# Editing a minibinder against a Streptomyces DUF6292 protein

The target is a DUF6292 family protein from Streptomyces, possibly a single domain of it.

Target sequence: MIRQEWGTWPQALPHWPYVQALDQALTDRGIAPGIVRADRTSRAYCQVDRRQTLYKTLIWDVSRTGARGGVRLHWDEETGWAYAKLGSSPNDLLLTAPVTPLHRVFASPDDVAHVADGLVRHWRTPDGEYGAEWDRASEIRTACEAFRHYRVC

Starting binder, 65 residues: MRKFRIYRKNGKYIVEFSDGSIHIFREDEDGDIEFSDIRLESLSPETIKEILSRIRNSDRIIELN

The predicted pose of the binder on its target:
Amino acid sequence: MIRQEWGTWPQALPHWPYVQALDQALTDRGIAPGIVRADRTSRAYCQVDRRQTLYKTLIWDVSRTGARGGVRLHWDEETGWAYAKLGSSPNDLLLTAPVTPLHRVFASPDDVAHVADGLVRHWRTPDGEYGAEWDRASEIRTACEAFRHYRVC
Amino acid sequence: MRKFRIYRKNGKYIVEFSDGSIHIFREDEDGDIEFSDIRLESLSPETIKEILSRIRNSDRIIELN
């Protein structure tokens, strides 16, 4: 089989580096999610004066949480982090709320992974106070803001 | 349906879409891919079925590393 030895991925959305950093931090803790999505909101939710936002979603099903239920972490470039506790089915939403302990939209990957560890391993509601910002937040925020000029609905 | 490519690296499948979005589907300890959610607005059930079919059949999967 002839393999493509291309050293670069196709052009990714600007928040992809943050998704990669977080996925690596979760992998290092042994709690890698089963599904990771780095995308933008559907045009079906756009209004004339609104823009699509960049988001990411991380999902652990019951096989990864030890049968308590699924866990979802969601990030949006405008609103930051939110979590959900899911039932046995991923469509069975038990609870969703902002991750208020994470004080930055671009919270550091280690702090996010720490919160995720509590949710995934211990079914723990996020608590504590975490103010650290990801070290590339300024660069990636700028890229996300520049990308908005190409997302007017 | 958006065009996409599927790459495999170390037990994860990386799905790159033509609009720059990227989704990862991971194998569990048994080598199975969990299918958990169609709530994501950007993936139709038909797209999910096609991705999973290609993974199960090793159809047009680009190996990394």

The site centres on an exposed target strand running from Gly34 to Arg40, flanked by helices and loops. The binder's third strand pairs with it through backbone hydrogen bonds, and binder Lys12 and Arg26 form salt bridges with target Asp23.

All structures and binding outcomes here are predictions, with no experimental measurements behind them. Each variant is built on and compared with the reference, the best design up to that point. Edits always refer to the binder.

## Glu16Lys and Leu64Ala

Following Glu16Lys and Leu64Ala, predicted binding to the target is reduced. Binder Glu16 grazes target Trp9 and Pro10, whereas lysine reaches only Trp9, and Ala64 gives up a marginal contact with target Arg3. Elsewhere, binder Ser21 gains a hydrogen bond to target Asp39, while binder Arg26 loses one to target Thr27 and binder Asp37 leaves target Ile59. These scattered changes single out neither edit, and both are dropped.

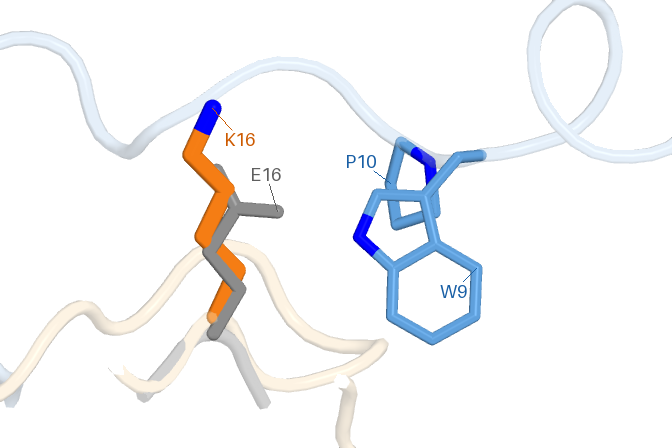
Glu16Lys near target Trp9 and Pro10, with the old side chain gray, the new one orange and target residues blue. Each close-up shows one of several predicted models, with close polar atoms joined by dashes; the text follows the consensus of the predictions, so the two can differ.

## Glu16Leu and Glu34Val

Computed affinity following Glu16Leu and Glu34Val decreases sharply, and no reliable complex is obtained. Binder Glu16 is peripheral, but loop residue Glu34 lies against target Gly34 and Asp61, hydrogen-bonds to the Asp61 backbone and forms a salt bridge with target Arg64. Valine can make neither polar interaction, which may outweigh any relief of repulsion from Asp61. The reference stands.

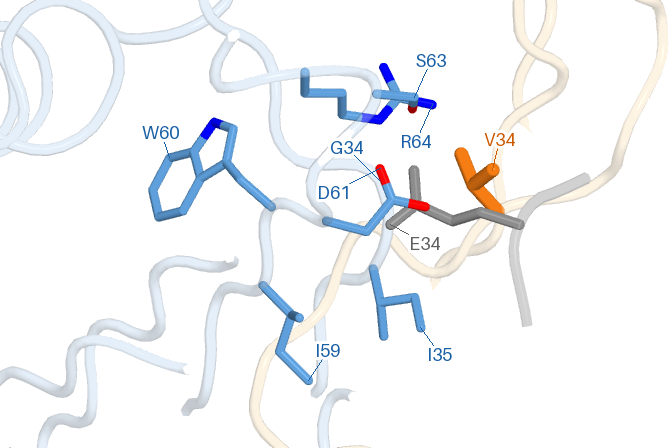
Glu34Val overlaid on the reference pose, near target Gly34, Asp61 and Arg64.

## Glu63Gly and Asn65Asp

Next to the reference, the Glu63Gly/Asn65Asp variant is predicted to bind about equally well. The binder's tail loses a backbone hydrogen bond from position 63 and a light touch from position 65, both to target Arg3, and binder Asp37 again leaves target Ile59. These contacts appear dispensable. Neither edit is kept.

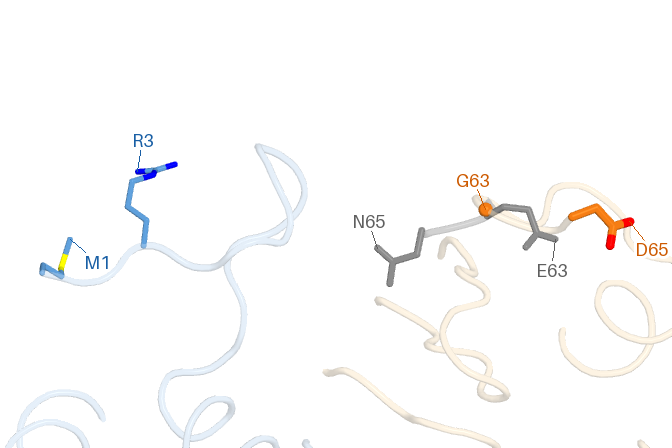
Glu63Gly and Asn65Asp near target Met1 and Arg3.

## Glu27Ile and Asn65Gln

Following Glu27Ile and Asn65Gln, modelled binding is greatly reduced, with no dependable placement of the binder. Binder Glu27 only brushes target Arg64, and Asn65 only brushes target Arg3. Contacts this faint do not explain the loss, and the pair is discarded.

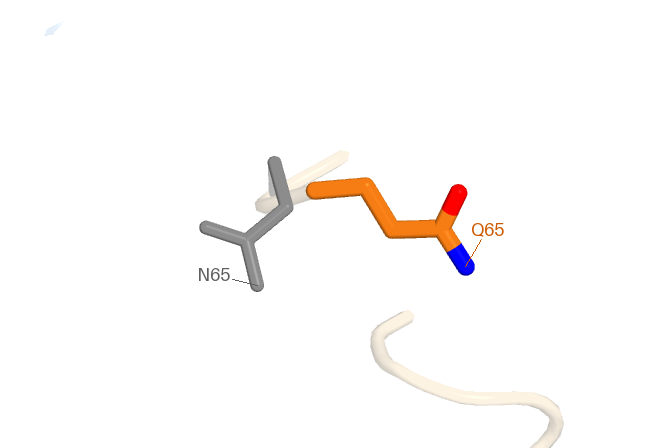
Asn65Gln overlaid on the reference pose, with no target residue close enough to draw.

## Phe25Trp and Arg39Lys

Predicted affinity following Phe25Trp and Arg39Lys is roughly maintained. On the pairing strand, binder Phe25 rests against target Ile35, whereas tryptophan merely skims target Gly34. Binder Lys39 no longer sits near the like charge of target Arg72. Binder Asp19 gains a salt bridge with target Arg40 and Ser21 a hydrogen bond to target Asp39, while binder Asp37 loses target Ile59. Gains and losses may cancel, and the reference is unchanged.

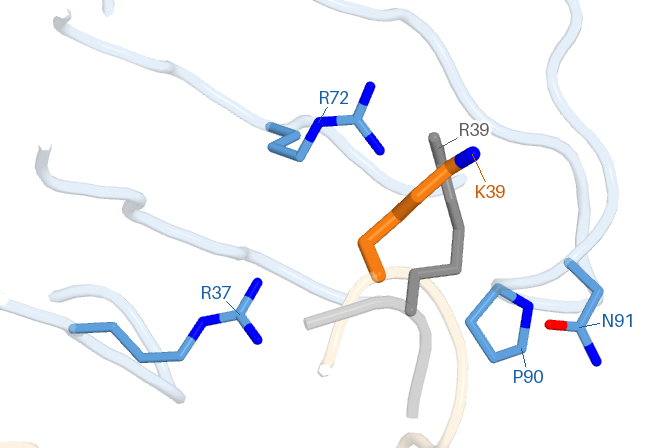
Arg39Lys near target Arg37, Arg72 and Pro90.

## Glu34Asp and Glu63Tyr

The Glu34Asp/Glu63Tyr variant is expected to bind far worse than the reference, and its position on the target is uncertain. Aspartate keeps the charge of binder Glu34 but is shorter, so it may miss target Arg64 while remaining near the repelling Asp61. The bond from binder position 63 to target Arg3 already seemed dispensable, although a bulky tyrosine could carry its own cost. Both edits are dropped.

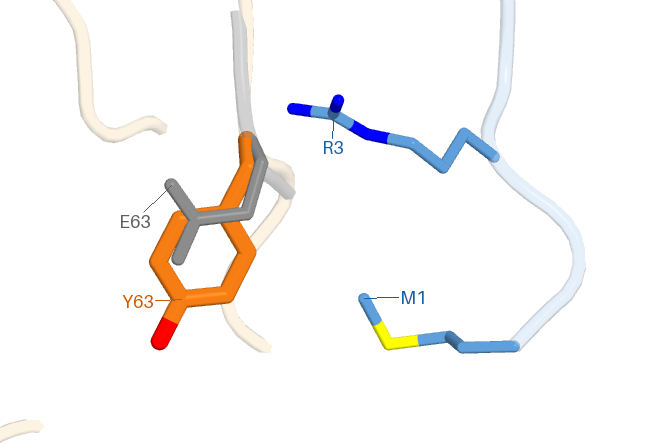
Glu63Tyr overlaid on the reference pose, near target Met1 and Arg3.

## Arg5Ser and Glu41Lys

Following Arg5Ser and Glu41Lys, predicted binding falls steeply and no convincing complex forms. Binder Arg5, on the first strand, has no stable target contact, and Glu41 just reaches target Ser42 and Tyr45. Charge reversal near an arginine-bearing surface may be unfavorable, but the contacts establish no cause. The reference is retained.

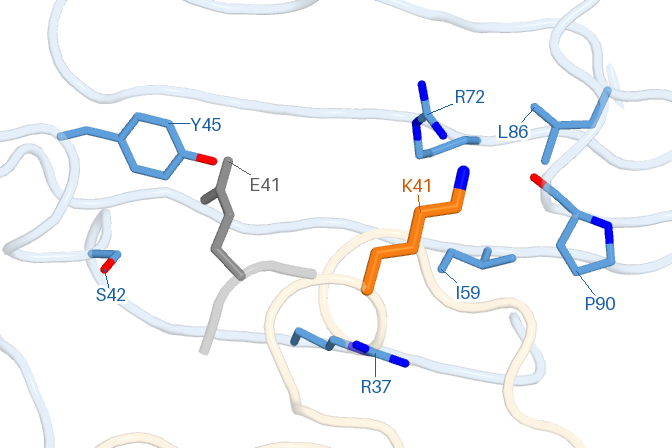
Glu41Lys overlaid on the reference pose, near target Arg37, Ser42 and Tyr45.

## Ser21Met and His23Lys

Modelled affinity following Ser21Met and His23Lys decreases greatly, leaving the binding mode unresolved. Both positions lie on the pairing strand. Binder Ser21 sits against target Asp39, while His23 lies along target Arg37 and hydrogen-bonds to Asp39. Methionine may crowd the strands, and lysine replaces a flat ring with a positive charge beside an arginine. Neither is adopted.

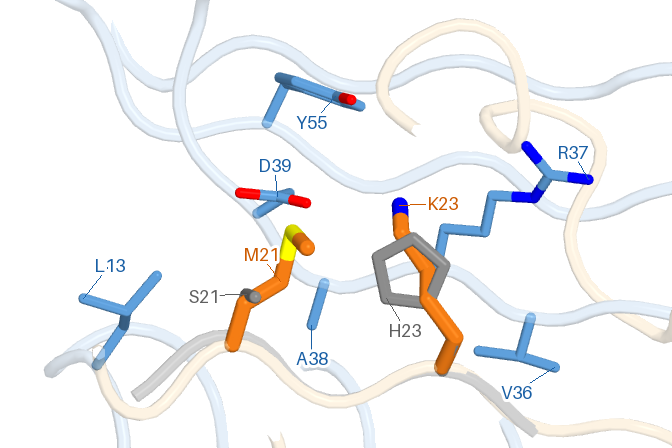
His23Lys and Ser21Met overlaid on the reference pose, near target Arg37, Ala38 and Asp39.

## Ile14Ala and His23Gln

Next to the reference, the Ile14Ala/His23Gln variant binds much worse in prediction, with no trustworthy docking. Glutamine can hydrogen-bond but lacks the ring that binder His23 lays against target Arg37. Binder Ile14 has no lasting target contact, though shortening this second-strand residue could loosen the binder's own fold. The variant is set aside.

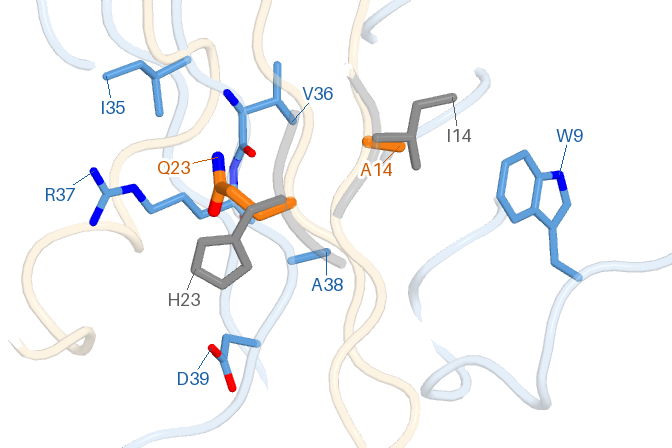
His23Gln and Ile14Ala overlaid on the reference pose, near target Trp9, Arg37 and Asp39.

## Ile22Ala and Phe25Pro

Following Ile22Ala and Phe25Pro, computed binding is severely reduced, and the binder finds no well-defined position. Binder Ile22 contacts target Trp16 and pairs its backbone with target Ala38, while Phe25 covers target Ile35. Alanine removes hydrophobic surface, and proline, lacking an amide hydrogen, tends to break strands. Either could undermine the pairing, and both are rejected.

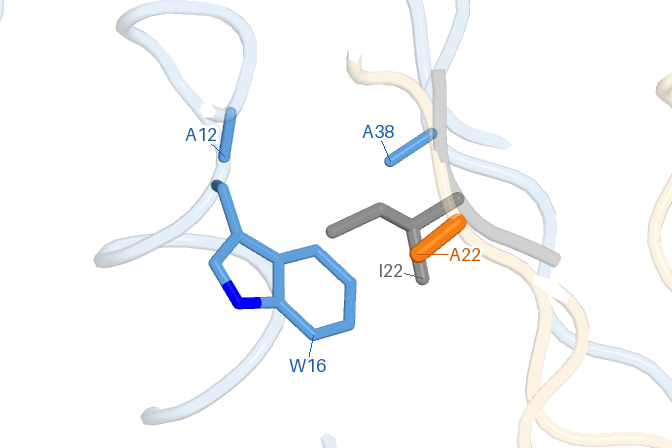
Ile22Ala overlaid on the reference pose, near target Ala12, Trp16 and Ala38.

## Phe25Lys and Asp37Leu

Predicted affinity following Phe25Lys and Asp37Leu decreases sharply, without a credible complex. Lysine puts a charge where binder Phe25 meets the nonpolar target Ile35. Binder Asp37 lies in a loop against target Ile59 and Pro90, neighbors that might suit leucine, but its effect cannot be separated from that of Lys25. The reference stays.

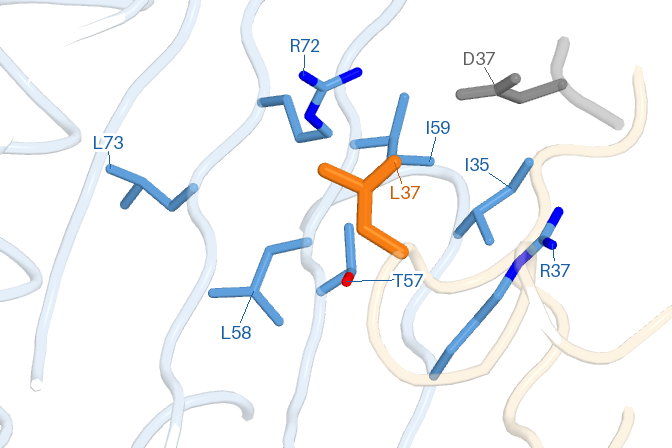
Asp37Leu overlaid on the reference pose, near target Ile35, Ile59 and Arg72.

## Ser21Met and Glu41Phe

The Ser21Met/Glu41Phe variant is predicted to bind far worse than the reference and cannot be placed with confidence. A second loss involving binder Met21 suggests limited room beside target Asp39. However, phenylalanine also adds bulk where binder Glu41 only skirts target Ser42 and Tyr45. Neither edit is carried forward.

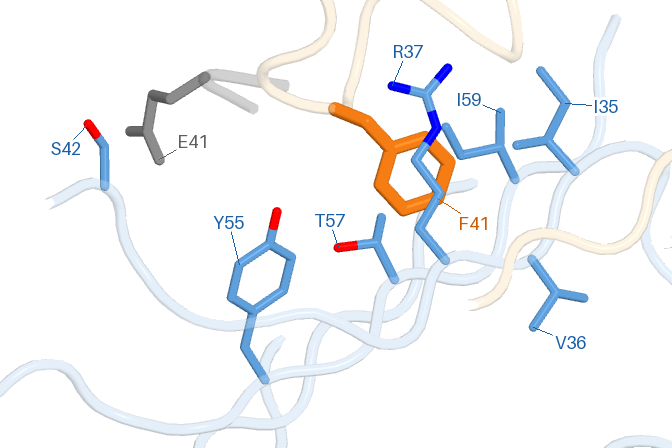
Glu41Phe overlaid on the reference pose, near target Arg37, Ser42 and Tyr55.

## Tyr7Phe and Ser21Ala

Following Tyr7Phe and Ser21Ala, predicted binding is enhanced. Each edit removes a hydroxyl group. Binder Ala21 still sits against target Asp39, Phe7 loses the tyrosine's slight contact with target Trp9, and binder Asp37 leaves target Ile59. The contacts do not explain the gain, though alanine fits the idea that position 21 should stay small. This variant becomes the reference.

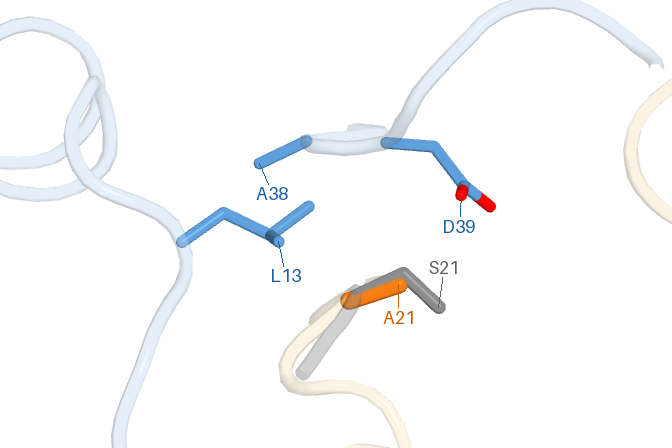
Ser21Ala near target Leu13, Ala38 and Asp39.

## Leu40Val and Glu41Pro

Computed affinity following Leu40Val and Glu41Pro is essentially maintained. Binder Leu40 grazes target Arg37 and Thr57, whereas valine settles against Arg37. Proline keeps the light contact of binder Glu41 with target Ser42, so an acid appears unnecessary at this loop position. The edits are not kept.

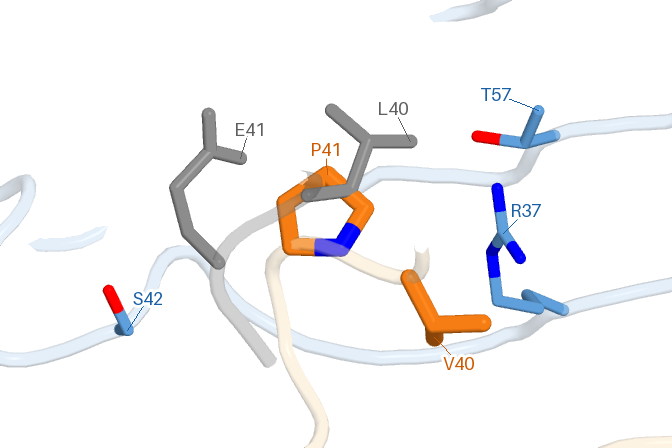
Leu40Val and Glu41Pro near target Arg37, Ser42 and Thr57.

## His23Tyr and Asp37Trp

Next to the reference, the His23Tyr/Asp37Trp variant is modelled to bind better. Binder Tyr23 still lies along target Arg37 and now hydrogen-bonds to it instead of Asp39. At binder position 37, the aspartate's salt bridge with target Arg72 gives way to a tryptophan nestled among target Ile59, Asp61, Val62, Gly70, Leu86, Ser88, Ser89 and Pro90.

The binder also shifts, bringing its Phe7 and Ile14 onto target Trp6 and its Ile38 onto target Ile35. Burying the large indole ring is a plausible source of the gain, but the edits are not tested separately. Both enter the reference.

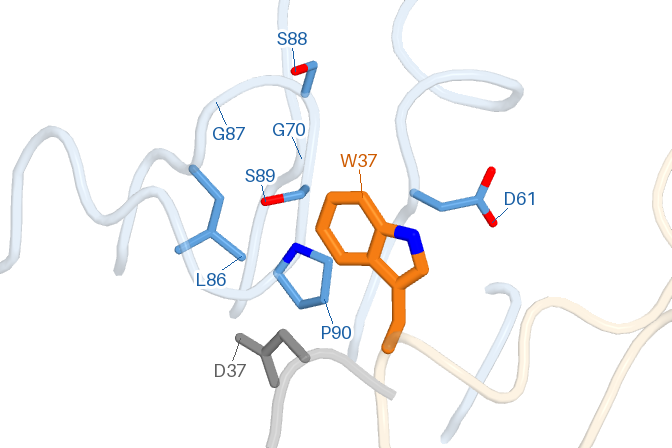
Asp37Trp near target Asp61, Gly70, Leu86 and Pro90.

## Ala21Lys and Leu40Gln

Following Ala21Lys and Leu40Gln, expected binding is greatly reduced, and no reliable arrangement emerges. Lysine might seem a good partner for target Asp39, but like methionine it may be too long for binder position 21. Glutamine also makes binder position 40, which lightly touches target Arg37, more polar. The reference is unchanged.

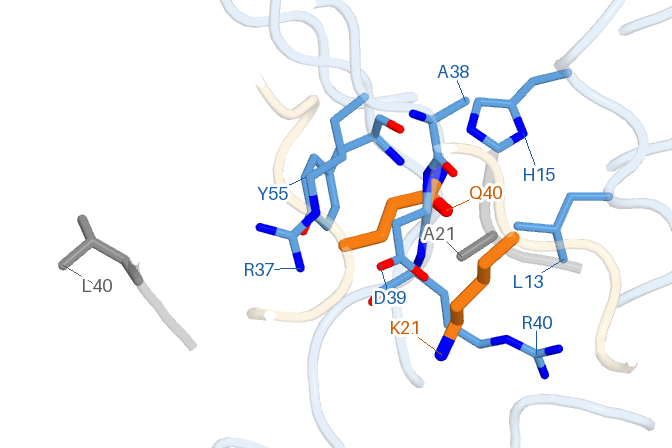
Ala21Lys and Leu40Gln overlaid on the reference pose, near target Arg37, Asp39 and Arg40.

## Ile22Thr and Ser42Arg

Predicted affinity following Ile22Thr and Ser42Arg decreases steeply, with the complex left ill-defined. Threonine keeps the branching of binder Ile22 but offers target Trp16 less hydrophobic surface. Binder Ser42 hydrogen-bonds to target Arg37, so arginine there would bring like charges together. Either could be responsible, and both are dropped.

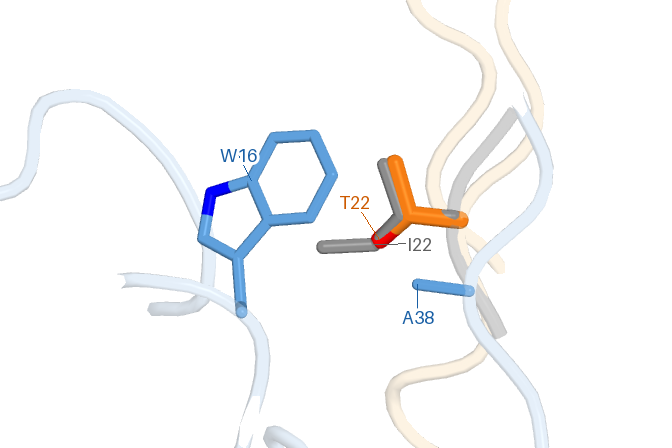
Ile22Thr overlaid on the reference pose, near target Trp16 and Ala38.

## Met1Pro and Asp19Ser

Next to the reference, the Met1Pro/Asp19Ser variant is predicted to bind better. Binder position 1 has no stable target contact either way, and Ser19 keeps the backbone hydrogen bond to target Arg40. Binder Ile14 and Leu64 lose contact with target Trp6. Removing an acid near target Asp39 may help, but the contacts offer no clear explanation. Both edits are kept.

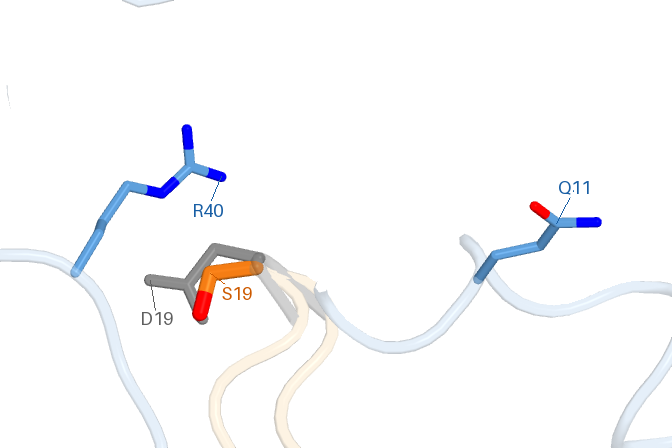
Asp19Ser near target Gln11 and Arg40.

## The resulting design

The best design carries Met1Pro, Tyr7Phe, Asp19Ser, Ser21Ala, His23Tyr and Asp37Trp. It is predicted to bind far better than the starting binder, with a confidently modelled interface.

Final sequence: PRKFRIFRKNGKYIVEFSSGAIYIFREDEDGDIEFSWIRLESLSPETIKEILSRIRNSDRIIELN

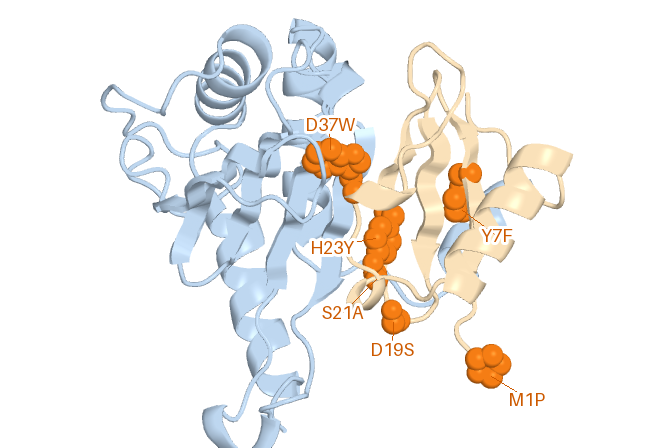
The whole final complex, with the target pale blue, the binder pale orange and side chains that differ from the start as orange spheres.

## What the target favors

Because every variant combines edits, preferences at single positions are inferences. The predictions favor an intact strand in which binder Ile22, Ile24 and Arg26 pair with target Ala38, Val36 and Gly34. Hydrophobic side chains at binder positions 22 and 24 cover target Trp16. Position 21 favors a small residue beside target Asp39, position 23 a ring along target Arg37, and position 25 an aromatic residue near target Ile35.

Around this strand, the predictions favor tryptophan at binder position 37, in the pocket lined by target Ile59, Val62, Leu86 and Pro90, and a retained Glu34 beside target Asp61. Binder Lys12 and Arg26, never edited, supply positive charge to target Asp23, while binder Arg5, Phe7, Glu16 and Ser18 cover the region of target Trp6 and Trp9.

The predictions argue against long side chains at binder position 21, smaller or polar ones at 22, proline or lysine at 25, shorter ones at 34, and added positive charge near target Arg37.